A tryptophan, one of three presented on helices, helps give this site its character: a broad aromatic side chain on a surface that also offers acidic groups and exposed backbone. The target is a DUF4274 domain-containing protein from Gammaproteobacteria, and the binder is a nanobody, a single-domain antibody fragment. Every structure and every outcome below was computed from a modeled interface, not measured at the bench, so whether any of these designs really binds is unknown.

Target sequence: MTLFIHVPRDATPETLWHMCLDYNWDDGFAFPQAIADHPNCDLAVALELFWLSNAISIYLGEVSNGAYNADWRCFCSSITQRILSGHYVQGATSFQVPLTKVQIYKYRKLGVPSLLLGGSWSV

Starting nanobody: EVQLVESGGGVVQPGGSLRLSCVASRIPRPIYFMAWYRQTPGNQRDWLATINIRGLKLYADSVKGRFTVSRDNAKNTVYLQMNSLRPEDTALYYCRDDLNGYWGQGTLVTVSS

Predicted structure:
Amino acid sequence: MTLFIHVPRDATPETLWHMCLDYNWDDGFAFPQAIADHPNCDLAVALELFWLSNAISIYLGEVSNGAYNADWRCFCSSITQRILSGHYVQGATSFQVPLTKVQIYKYRKLGVPSLLLGGSWSV
Amino acid sequence: EVQLVESGGGVVQPGGSLRLSCVASRIPRPIYFMAWYRQTPGNQRDWLATINIRGLKLYADSVKGRFTVSRDNAKNTVYLQMNSLRPEDTALYYCRDDLNGYWGQGTLVTVSS
Repeated sequence: MTLFIHVPRDATPETLWHMCLDYNWDDGFAFPQAIADHPNCDLAVALELFWLSNAISIYLGEVSNGAYNADWRCFCSSITQRILSGHYVQGATSFQVPLTKVQIYKYRKLGVPSLLLGGSWSV
Repeated sequence: EVQLVESGGGVVQPGGSLRLSCVASRIPRPIYFMAWYRQTPGNQRDWLATINIRGLKLYADSVKGRFTVSRDNAKNTVYLQMNSLRPEDTALYYCRDDLNGYWGQGTLVTVSS
């Protein structure tokens, strides 16, 4: 079953979050972009998109780019810029970064902002 | 301790194919991000491909269209299918759990007549 590129206008942040987790990213970036653009996309959903897209690797410069990954790079740069500029607001949904405490410490030492690591927001 | 074991390397003629496997053990979890790298003597490891738990697949330009990454989460295994191999693909191939930073020991691929 192919996932349709349709995100209900009234989708809650929780619904958006489930859609991120259920999506097969081999199907491209149009659907993740629709979630990122959704008026109810909150900070937790945006952070899930950041980590599911592997945007951390672009942020750290660990993955060489190329013409074949242009859509990926565009998505990752956009979501990262939006998160760091405060585009997304905190909501009731919480985000758990998919890292151990040791790995979080390592990323902090590499200069990764706490906001990307699930920092000091309400949950 | 997490242990990653690569296998499937060998000697193949130019134009040939090989499938590499990377099996993770001692962690009862799906690997969130797994990546393939390769290294020639005297050089740093070059990233080739990445796959995550949700189907994201990324490729370096040097291998796009020739290499395909895939996974079997039930077996904690990631594969690298290498087609249309060239002599310049000769290298030691490594898998890496990119989030945890663990490396396998590598499997040697030699492409020669």

Residues are numbered sequentially along each chain, not by an antibody scheme. The tryptophan above is the target's Trp25. In the starting model, the binder's Leu56, in CDR2, packed against it, along with the target's Phe29 and Ser53. Next door, the binder's Arg54 reached the backbone of the target's Leu21, and Lys57 formed a salt bridge with the target's Asp26. In CDR1, Tyr32 and Phe33 covered the target's Leu52, Pro98, Trp51 and Asn54, while Leu99 in CDR3 lay against the target's Pro98 and Leu99. Each trial below altered the best design so far, called the incumbent.

## Trial 1: Phe33→Gln + Arg54→Ile + Arg96→Lys

This trial combined Phe33→Gln, Arg54→Ile and Arg96→Lys, and predicted affinity decreased. The starting design remained the incumbent. Phe33 had packed on the target's Trp51 and Asn54; Gln33 kept Asn54, adding a hydrogen bond, but lost the tryptophan. Ile54 kept the binder's backbone pairing with the target's Trp25 but lost the side-chain hydrogen bond to the backbone of Leu21. Position 96 made little contact either way. One likely contributor is that isoleucine, being nonpolar, could not replace arginine's hydrogen bond, though the trial cannot separate the three mutations.

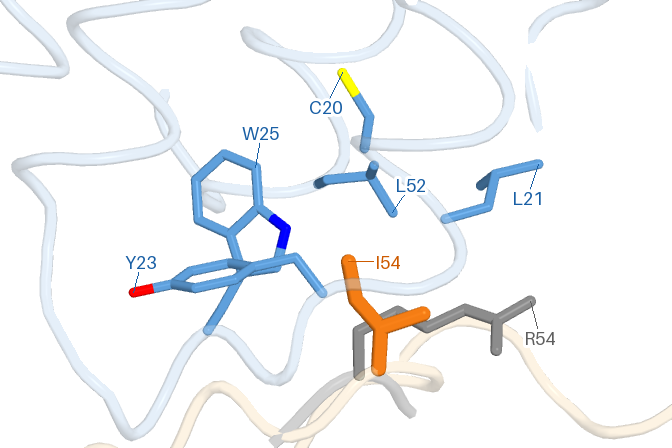
Arg54→Ile in close-up, with the old side chain gray, the new one orange and the target's Cys20, Leu21, Tyr23, Trp25 and Leu52 blue. Only one of the repeated predictions is pictured each time, with dashes for its possible hydrogen bonds; some don't hold up in repeat predictions, and the text doesn't count them.

## Trial 2: Leu99→Tyr + Asn100→Gln

Leu99→Tyr and Asn100→Gln, both in CDR3, came out level with the incumbent in the prediction, so neither was carried forward. Tyr99 still packed on the target's Pro98 and Leu99, and added packing on Trp51 and a hydrogen bond to its backbone. It gave up the binder's backbone hydrogen bond to the target's Gln103. Gln100 touched more of the target than Asn100 had, including the backbone of Pro98. The binder's Arg96, however, now sat near the target's Lys106, a pairing of like charges that may have offset some of the gains.

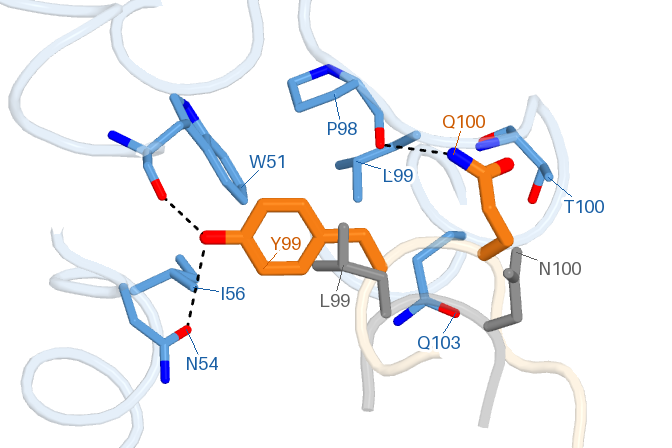
Leu99→Tyr and Asn100→Gln, with the target's Trp51, Asn54, Ile56, Pro98, Leu99, Thr100 and Gln103 drawn.

## Trial 3: Pro28→Thr + Phe33→Tyr + Gly55→Arg

With Pro28→Thr, Phe33→Tyr and Gly55→Arg together, predicted affinity was essentially unchanged, and the incumbent stayed. Position 28 had no steady contact before or after. Tyr33 used its side chain to hydrogen-bond the backbone of the target's Trp51 and Asn54, something phenylalanine cannot do. Arg55 packed on the target's Asn24, but the backbone pairing that Gly55 had made with Asp26 disappeared. New contacts and a lost one may simply have balanced.

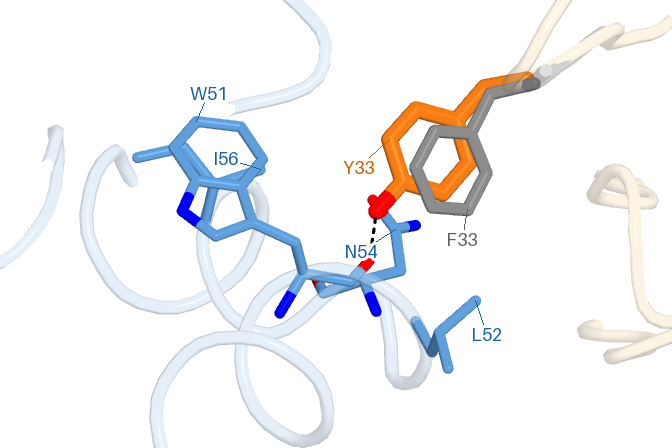
Phe33→Tyr in close-up, with the target's Trp51, Leu52, Asn54 and Ile56 drawn.

## Trial 4: Leu56→Ser

The single mutation Leu56→Ser was strongly disfavored by the calculation, and the incumbent was kept. Leu56 had packed on the target's Trp25, Phe29 and Ser53. With serine there, the model could not place the binder reliably, so no new contacts can be read. Serine is smaller and more polar than leucine, which probably made it a poor partner for those two aromatic rings.

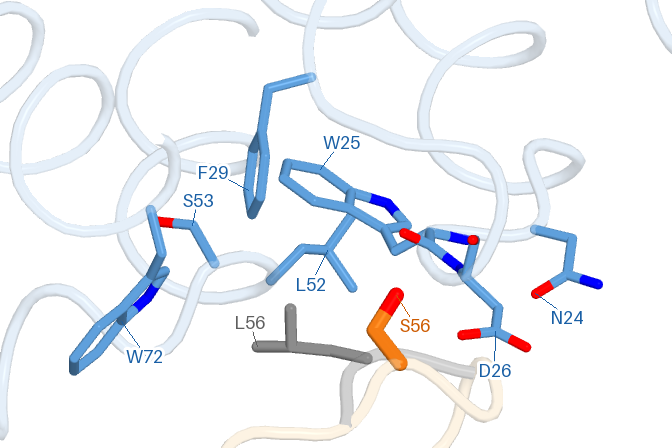
Leu56→Ser, with the variant laid onto the earlier design's pose and the target's Asn24, Trp25, Asp26, Phe29, Leu52, Ser53 and Trp72 drawn.

## Trial 5: Arg96→Ala

Arg96→Ala, in CDR3, left predicted affinity about where it was, and the incumbent did not change. Arg96 had only grazed the target's Glu62, and Ala96 made no steady contact at all. Opposite charges can attract, but this pair was probably too loosely engaged for its loss to matter much.

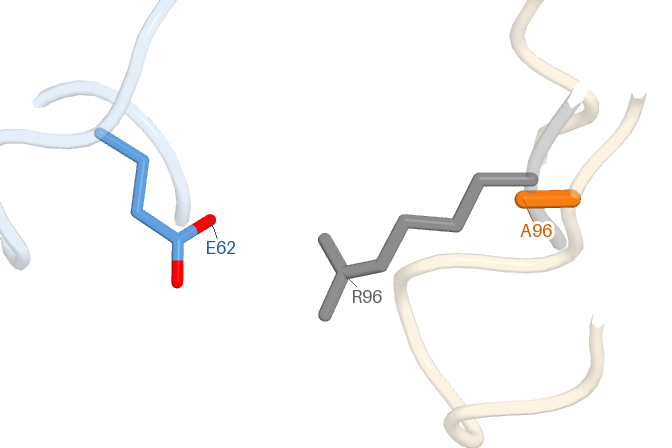
Arg96→Ala, with the target's Glu62 drawn.

## Trial 6: Leu56→Ile

Leu56→Ile fell far behind in the prediction, so leucine stayed in the incumbent. The mutation was conservative: both side chains are nonpolar and equal in size, differing in where they branch. Even so, the model gave no dependable placement for the variant, and its contacts with Trp25, Phe29 and Ser53 of the target cannot be judged. Sensitivity to side-chain shape is a plausible reading, but not one the contacts can confirm.

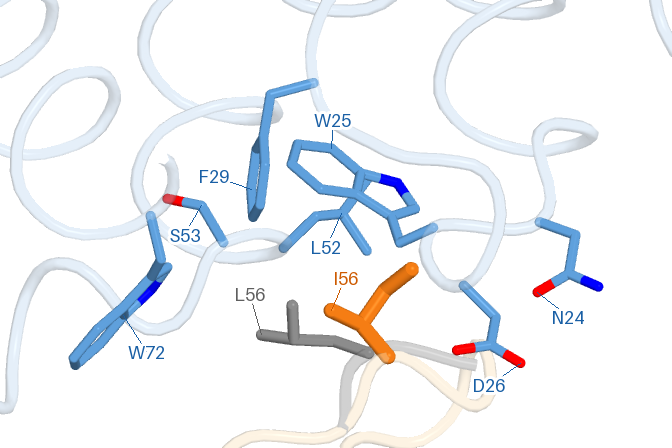
Leu56→Ile, with the variant laid onto the earlier design's pose and the target's Asn24, Trp25, Asp26, Phe29, Leu52, Ser53 and Trp72 drawn.

## Trial 7: Gly55→Val + Leu56→Tyr + Leu58→Ile

Three neighboring CDR2 mutations, Gly55→Val, Leu56→Tyr and Leu58→Ile, sent predicted affinity down sharply. The incumbent held its place. It had used Gly55 for backbone pairing with the target's Asp26, Leu56 for packing on Trp25, Phe29 and Ser53, and Leu58 for packing on Trp72. None of the replacements could be placed with confidence. Tyrosine's bulk at position 56 may have been a problem, but the trial does not isolate it.

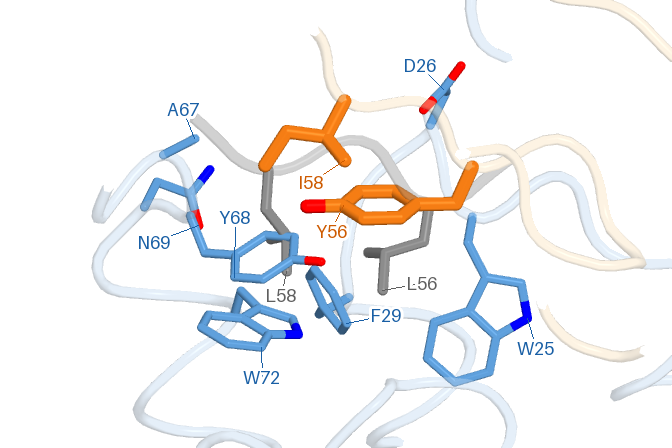
Leu56→Tyr and Leu58→Ile, with the target's Trp25, Asp26, Phe29, Ala67, Tyr68, Asn69 and Trp72 drawn.

## Trial 8: Leu58→Ile

Tested alone, Leu58→Ile matched the incumbent in the prediction and was not carried forward. Ile58 kept the packing on the target's Trp72, as might be expected from another nonpolar side chain of the same size. Elsewhere, the binder's Asp61 gained a hydrogen bond to the backbone of Tyr68 and Arg96 a salt bridge with Glu62, while Lys57 lost its packing on Asp26. This mutation alone is therefore unlikely to account for the previous trial's large drop.

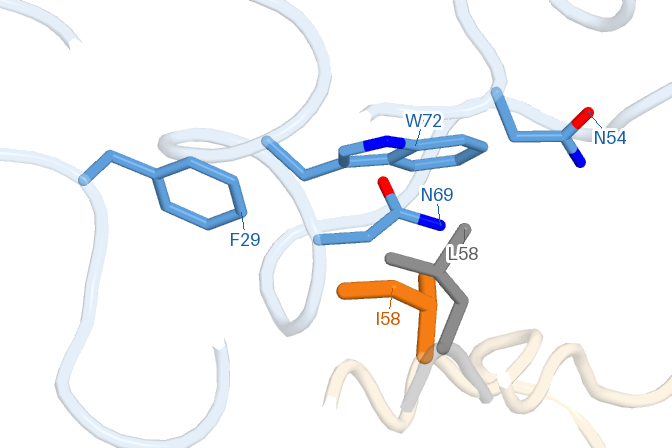
Leu58→Ile, with the target's Phe29, Asn54, Asn69 and Trp72 drawn.

## Trial 9: Leu56→Ile + Leu58→Glu + Leu99→Glu

Leu56→Ile, Leu58→Glu and Leu99→Glu were heavily disfavored by the calculation as a set, leaving the incumbent untouched. The original leucines had packed on Trp25, Phe29 and Ser53 from position 56, Trp72 from position 58, and Pro98 and Leu99 from position 99. No reliable placement emerged for the variant. Putting charged glutamates where leucines had met largely nonpolar surface may have hurt, but Leu56→Ile had already failed alone, so the glutamates cannot be blamed separately.

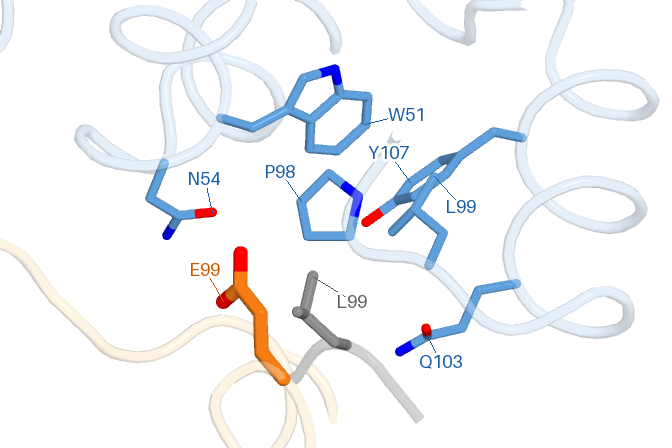
Leu99→Glu in close-up, with the target's Trp51, Asn54, Pro98, Leu99, Gln103 and Tyr107 drawn.

## Trial 10: Asn52→Thr + Asn100→Leu

The pair Asn52→Thr and Asn100→Leu came out ahead in the prediction and became the new incumbent. The direct contacts do not make the reason obvious. Thr52 lost the hydrogen bond that Asn52 had made to the backbone of the target's Leu52, and Leu100 grazed Thr100 and Gln103 much as Asn100 had. The gains lay elsewhere: the binder's Phe33 now packed on the target's Ile56, and Arg54 on Trp25. That extra packing may have helped, but credit belongs to the pair.

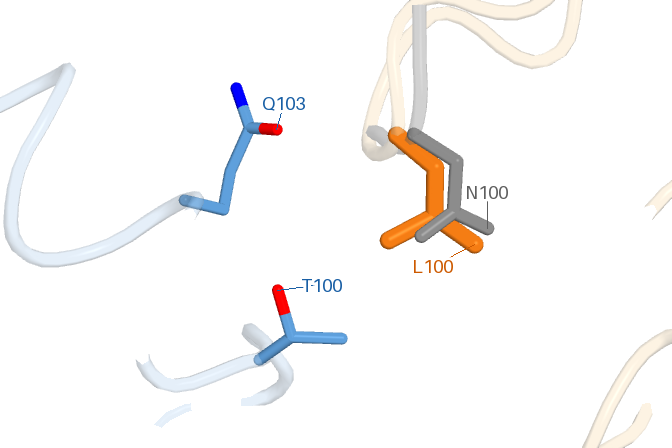
Asn100→Leu, with the target's Thr100 and Gln103 drawn.

## Trial 11: Leu56→Ile

In the new incumbent, Leu56→Ile again caused a large predicted loss and was dropped. This time the model did show the contacts: Ile56 packed on Trp25, Phe29 and Ser53, no fewer partners than leucine had. Phe33 lost Ile56 of the target and Lys57 lost its packing on Asp26, while the binder's Trp47 and Leu58 each gained a neighbor. Those shifts do not readily explain so large a fall.

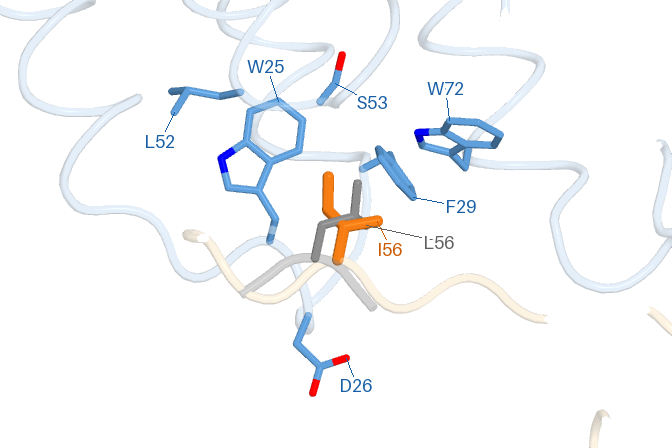
Leu56→Ile in the later design, with the target's Trp25, Asp26, Phe29, Leu52, Ser53 and Trp72 drawn.

## Trial 12: Pro28→Thr + Gly55→Arg + Tyr59→Phe

Pro28→Thr, Gly55→Arg and Tyr59→Phe were favored together by the calculation, and all three entered the incumbent. Thr28, like Pro28, had no steady contact. Arg55 packed on the target's Asn24 and, unlike in Trial 3, its backbone paired with Asp26. Phe59 kept the binder's backbone hydrogen bond to Asn69 and added packing on Tyr68. Arginine's long side chain, where glycine has none, may have contributed, though the gain cannot be divided among the three.

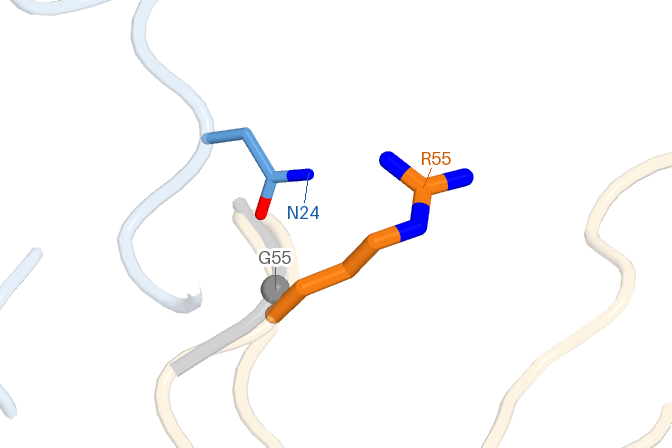
Gly55→Arg, with the target's Asn24 drawn.

## Trial 13: Leu99→Phe

Leu99→Phe lowered predicted affinity, so the incumbent kept leucine. Phe99 left the target's Pro98 and Leu99, lost the backbone hydrogen bond to Gln103, and only brushed Tyr107. The binder's Leu100 picked up packing on Tyr107 and Leu110, but Arg55 and Lys57 both lost contacts with Asp26. The larger phenylalanine probably fitted poorly here; the tyrosine of Trial 2 was also large, but had a polar group that found a hydrogen bond.

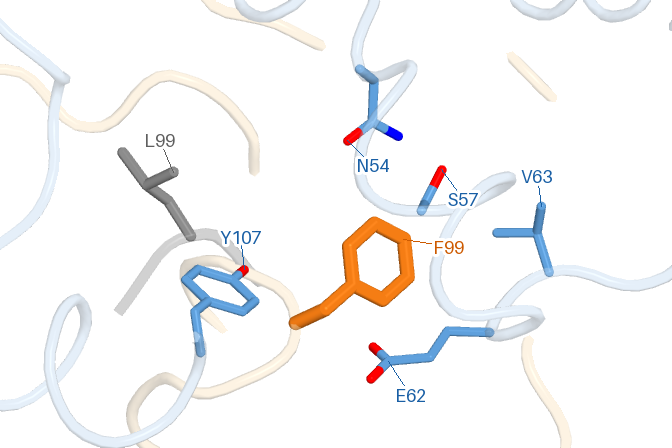
Leu99→Phe, with the old binder laid onto the new pose and the target's Asn54, Ser57, Glu62, Val63 and Tyr107 drawn.

## Trial 14: Ile53→Leu

Ile53→Leu, in CDR2, came out behind the incumbent in the prediction and was rejected. Ile53 had only skimmed the target's Leu52, and Leu53 made no steady contact. More changed at a distance: Arg29 lost its hydrogen bond to the backbone of Pro98, and Arg55 its backbone pairing with Asp26. Phe33 gained packing on Trp51 and Arg96 a salt bridge with Glu62. Why so small a mutation should cause these shifts is not clear from the contacts.

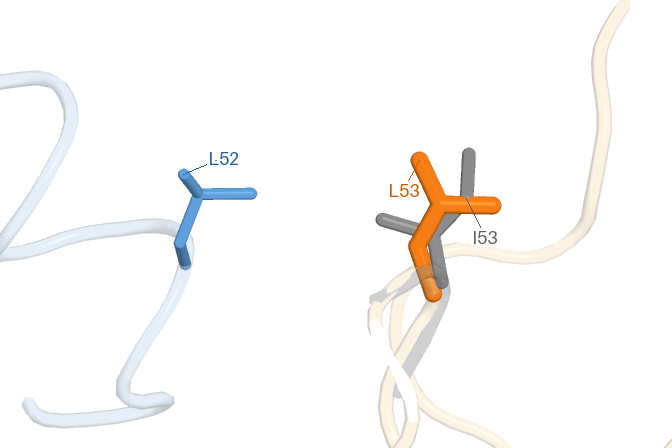
Ile53→Leu, with the target's Leu52 drawn.

## Trial 15: Phe33→Tyr

Phe33→Tyr, now tested alone, increased predicted affinity and joined the incumbent. Tyr33 kept the packing on the target's Asn54 and Ile56 and added a side-chain hydrogen bond to the backbone of Trp51. Nearby, the binder's Arg29 packed on Pro98 and Tyr32 on Trp51. The likely advantage is that tyrosine stays aromatic while bringing a polar group. In Trial 3 the same mutation had come with two others and a lost backbone contact.

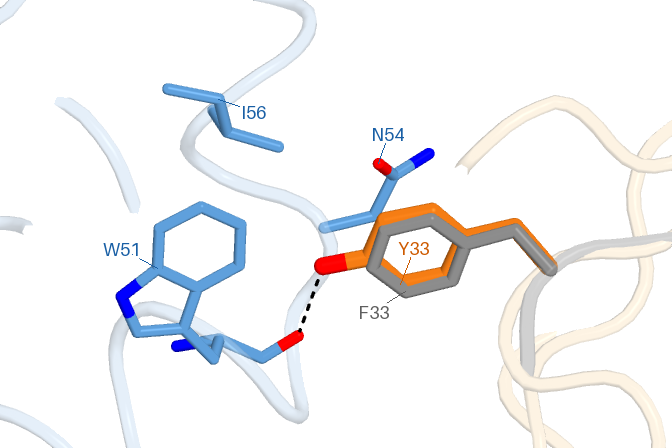
Phe33→Tyr in the later design, with the target's Trp51, Asn54 and Ile56 drawn.

## Trial 16: Arg29→Phe + Phe59→Ala + Leu100→Ile

Arg29→Phe, Phe59→Ala and Leu100→Ile together were disfavored by the calculation, and the incumbent stood. Phe29 lost both the packing on the target's Pro98 and the hydrogen bond to its backbone. Ala59 retained the backbone bond to Asn69, and Ile100 still packed on Gln103. Tyr32 and Arg54 also lost packing, on Trp51 and Leu52 respectively. Phenylalanine cannot make arginine's side-chain hydrogen bond, which may be part of the story, but the mutations were not separated.

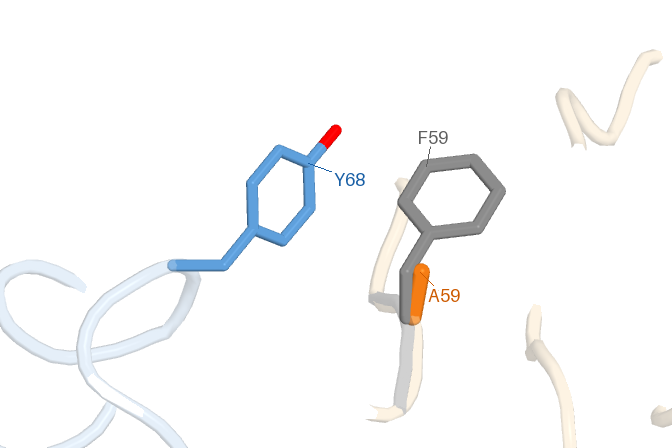
Phe59→Ala, with the target's Tyr68 drawn.

## Trial 17: Tyr32→Asn + Tyr33→His

Replacing both CDR1 tyrosines, with Tyr32→Asn and Tyr33→His, dropped the design far behind the incumbent in the prediction. Asn32 lost the packing on the target's Trp51 and merely grazed Pro98. His33 kept the hydrogen bond to the backbone of Trp51 but exchanged packing on Ile56 for packing on Leu52. Arg29 lost its contacts with Pro98, outweighing, it seems, several new contacts elsewhere. Losing an aromatic ring at position 32 probably hurt, although the share owed to each mutation is unknown.

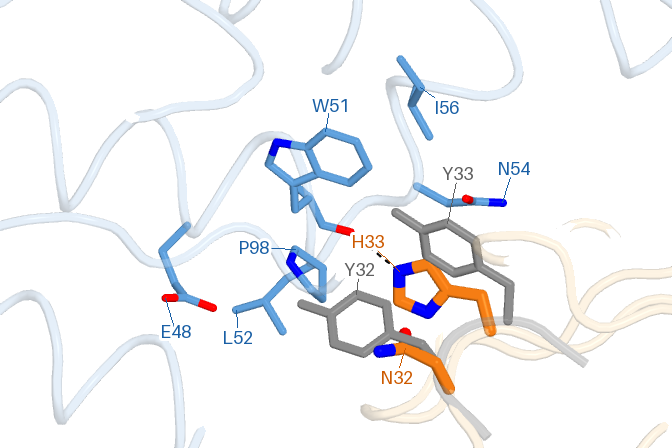
Tyr33→His and Tyr32→Asn, with the target's Glu48, Trp51, Leu52, Asn54, Ile56 and Pro98 drawn.

## Trial 18: Leu100→Asn

Leu100→Asn, restoring the starting residue at that position, made no clear difference to predicted affinity, and the incumbent kept leucine. Leu100 had packed on the target's Gln103; Asn100 hydrogen-bonded to it instead. Tyr32 lost its packing on Trp51. A polar contact with a polar glutamine may have made up for the packing that was lost.

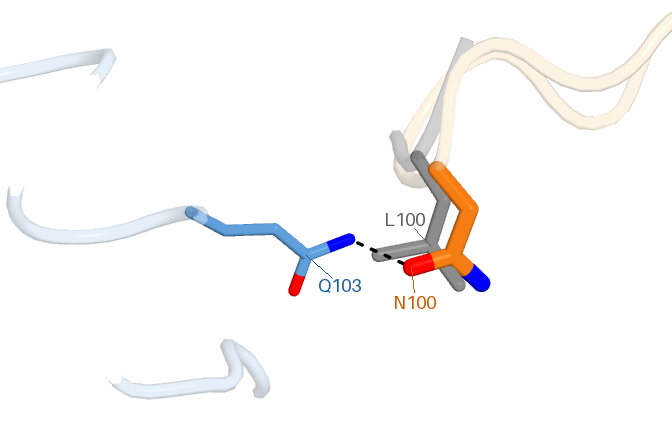
Leu100→Asn, with the target's Gln103 drawn.

## The best design

The best design overall was the incumbent from Trial 15, predicted to bind far better than the start. It carries Pro28→Thr, Phe33→Tyr, Asn52→Thr, Gly55→Arg, Tyr59→Phe and Asn100→Leu.

Final nanobody: EVQLVESGGGVVQPGGSLRLSCVASRITRPIYYMAWYRQTPGNQRDWLATITIRRLKLFADSVKGRFTVSRDNAKNTVYLQMNSLRPEDTALYYCRDDLLGYWGQGTLVTVSS

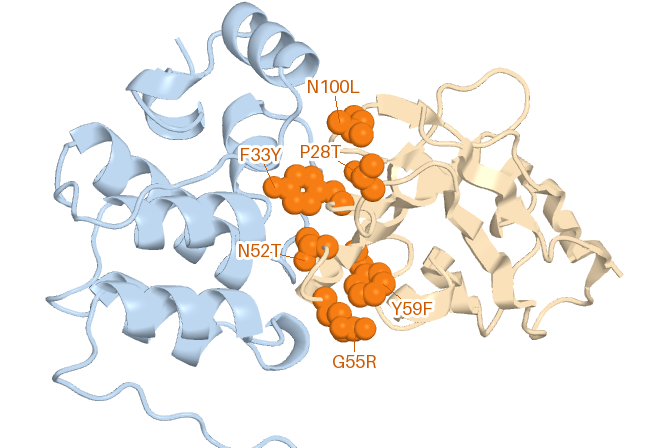
The whole final complex, with the target pale blue, the binder pale orange, and the side chains that differ from the start shown as orange spheres.

## What this target wants from a binder

The predictions favored, above all, leucine at binder position 56, against the target's Trp25, Phe29 and Ser53. Serine and isoleucine each failed there alone, and tyrosine failed in company. Nonpolar character is evidently not enough, and the contacts do not fully show why.

At position 33, facing Trp51, Asn54 and Ile56, the predictions favored an aromatic side chain with a polar group: tyrosine beat phenylalanine when tested alone. Tyrosine at 32 looks worth keeping, though its replacement was tried only alongside another. Leucine suited position 99 better than phenylalanine did; tyrosine was tolerated in a pair, and glutamate appeared only in a failed combination.

Position 58 needs a nonpolar side chain against Trp72, and leucine and isoleucine served equally. Arginine at 55, near Asn24 and Asp26, belonged to a favored set, so its own value is likely but unproven. Arginines at 29 and 54 reach exposed target backbone, and swapping either for a nonpolar residue coincided with a loss, always in a group. Lys57 pairs sensibly with the acidic Asp26, but was never varied.

Positions 96 and 100 looked forgiving, while isoleucine at 53 is best left alone despite its slight contact. The predictions advise against disturbing Leu56, and against judging any mutation by its own contacts alone, since several outcomes here came with shifts elsewhere in the interface.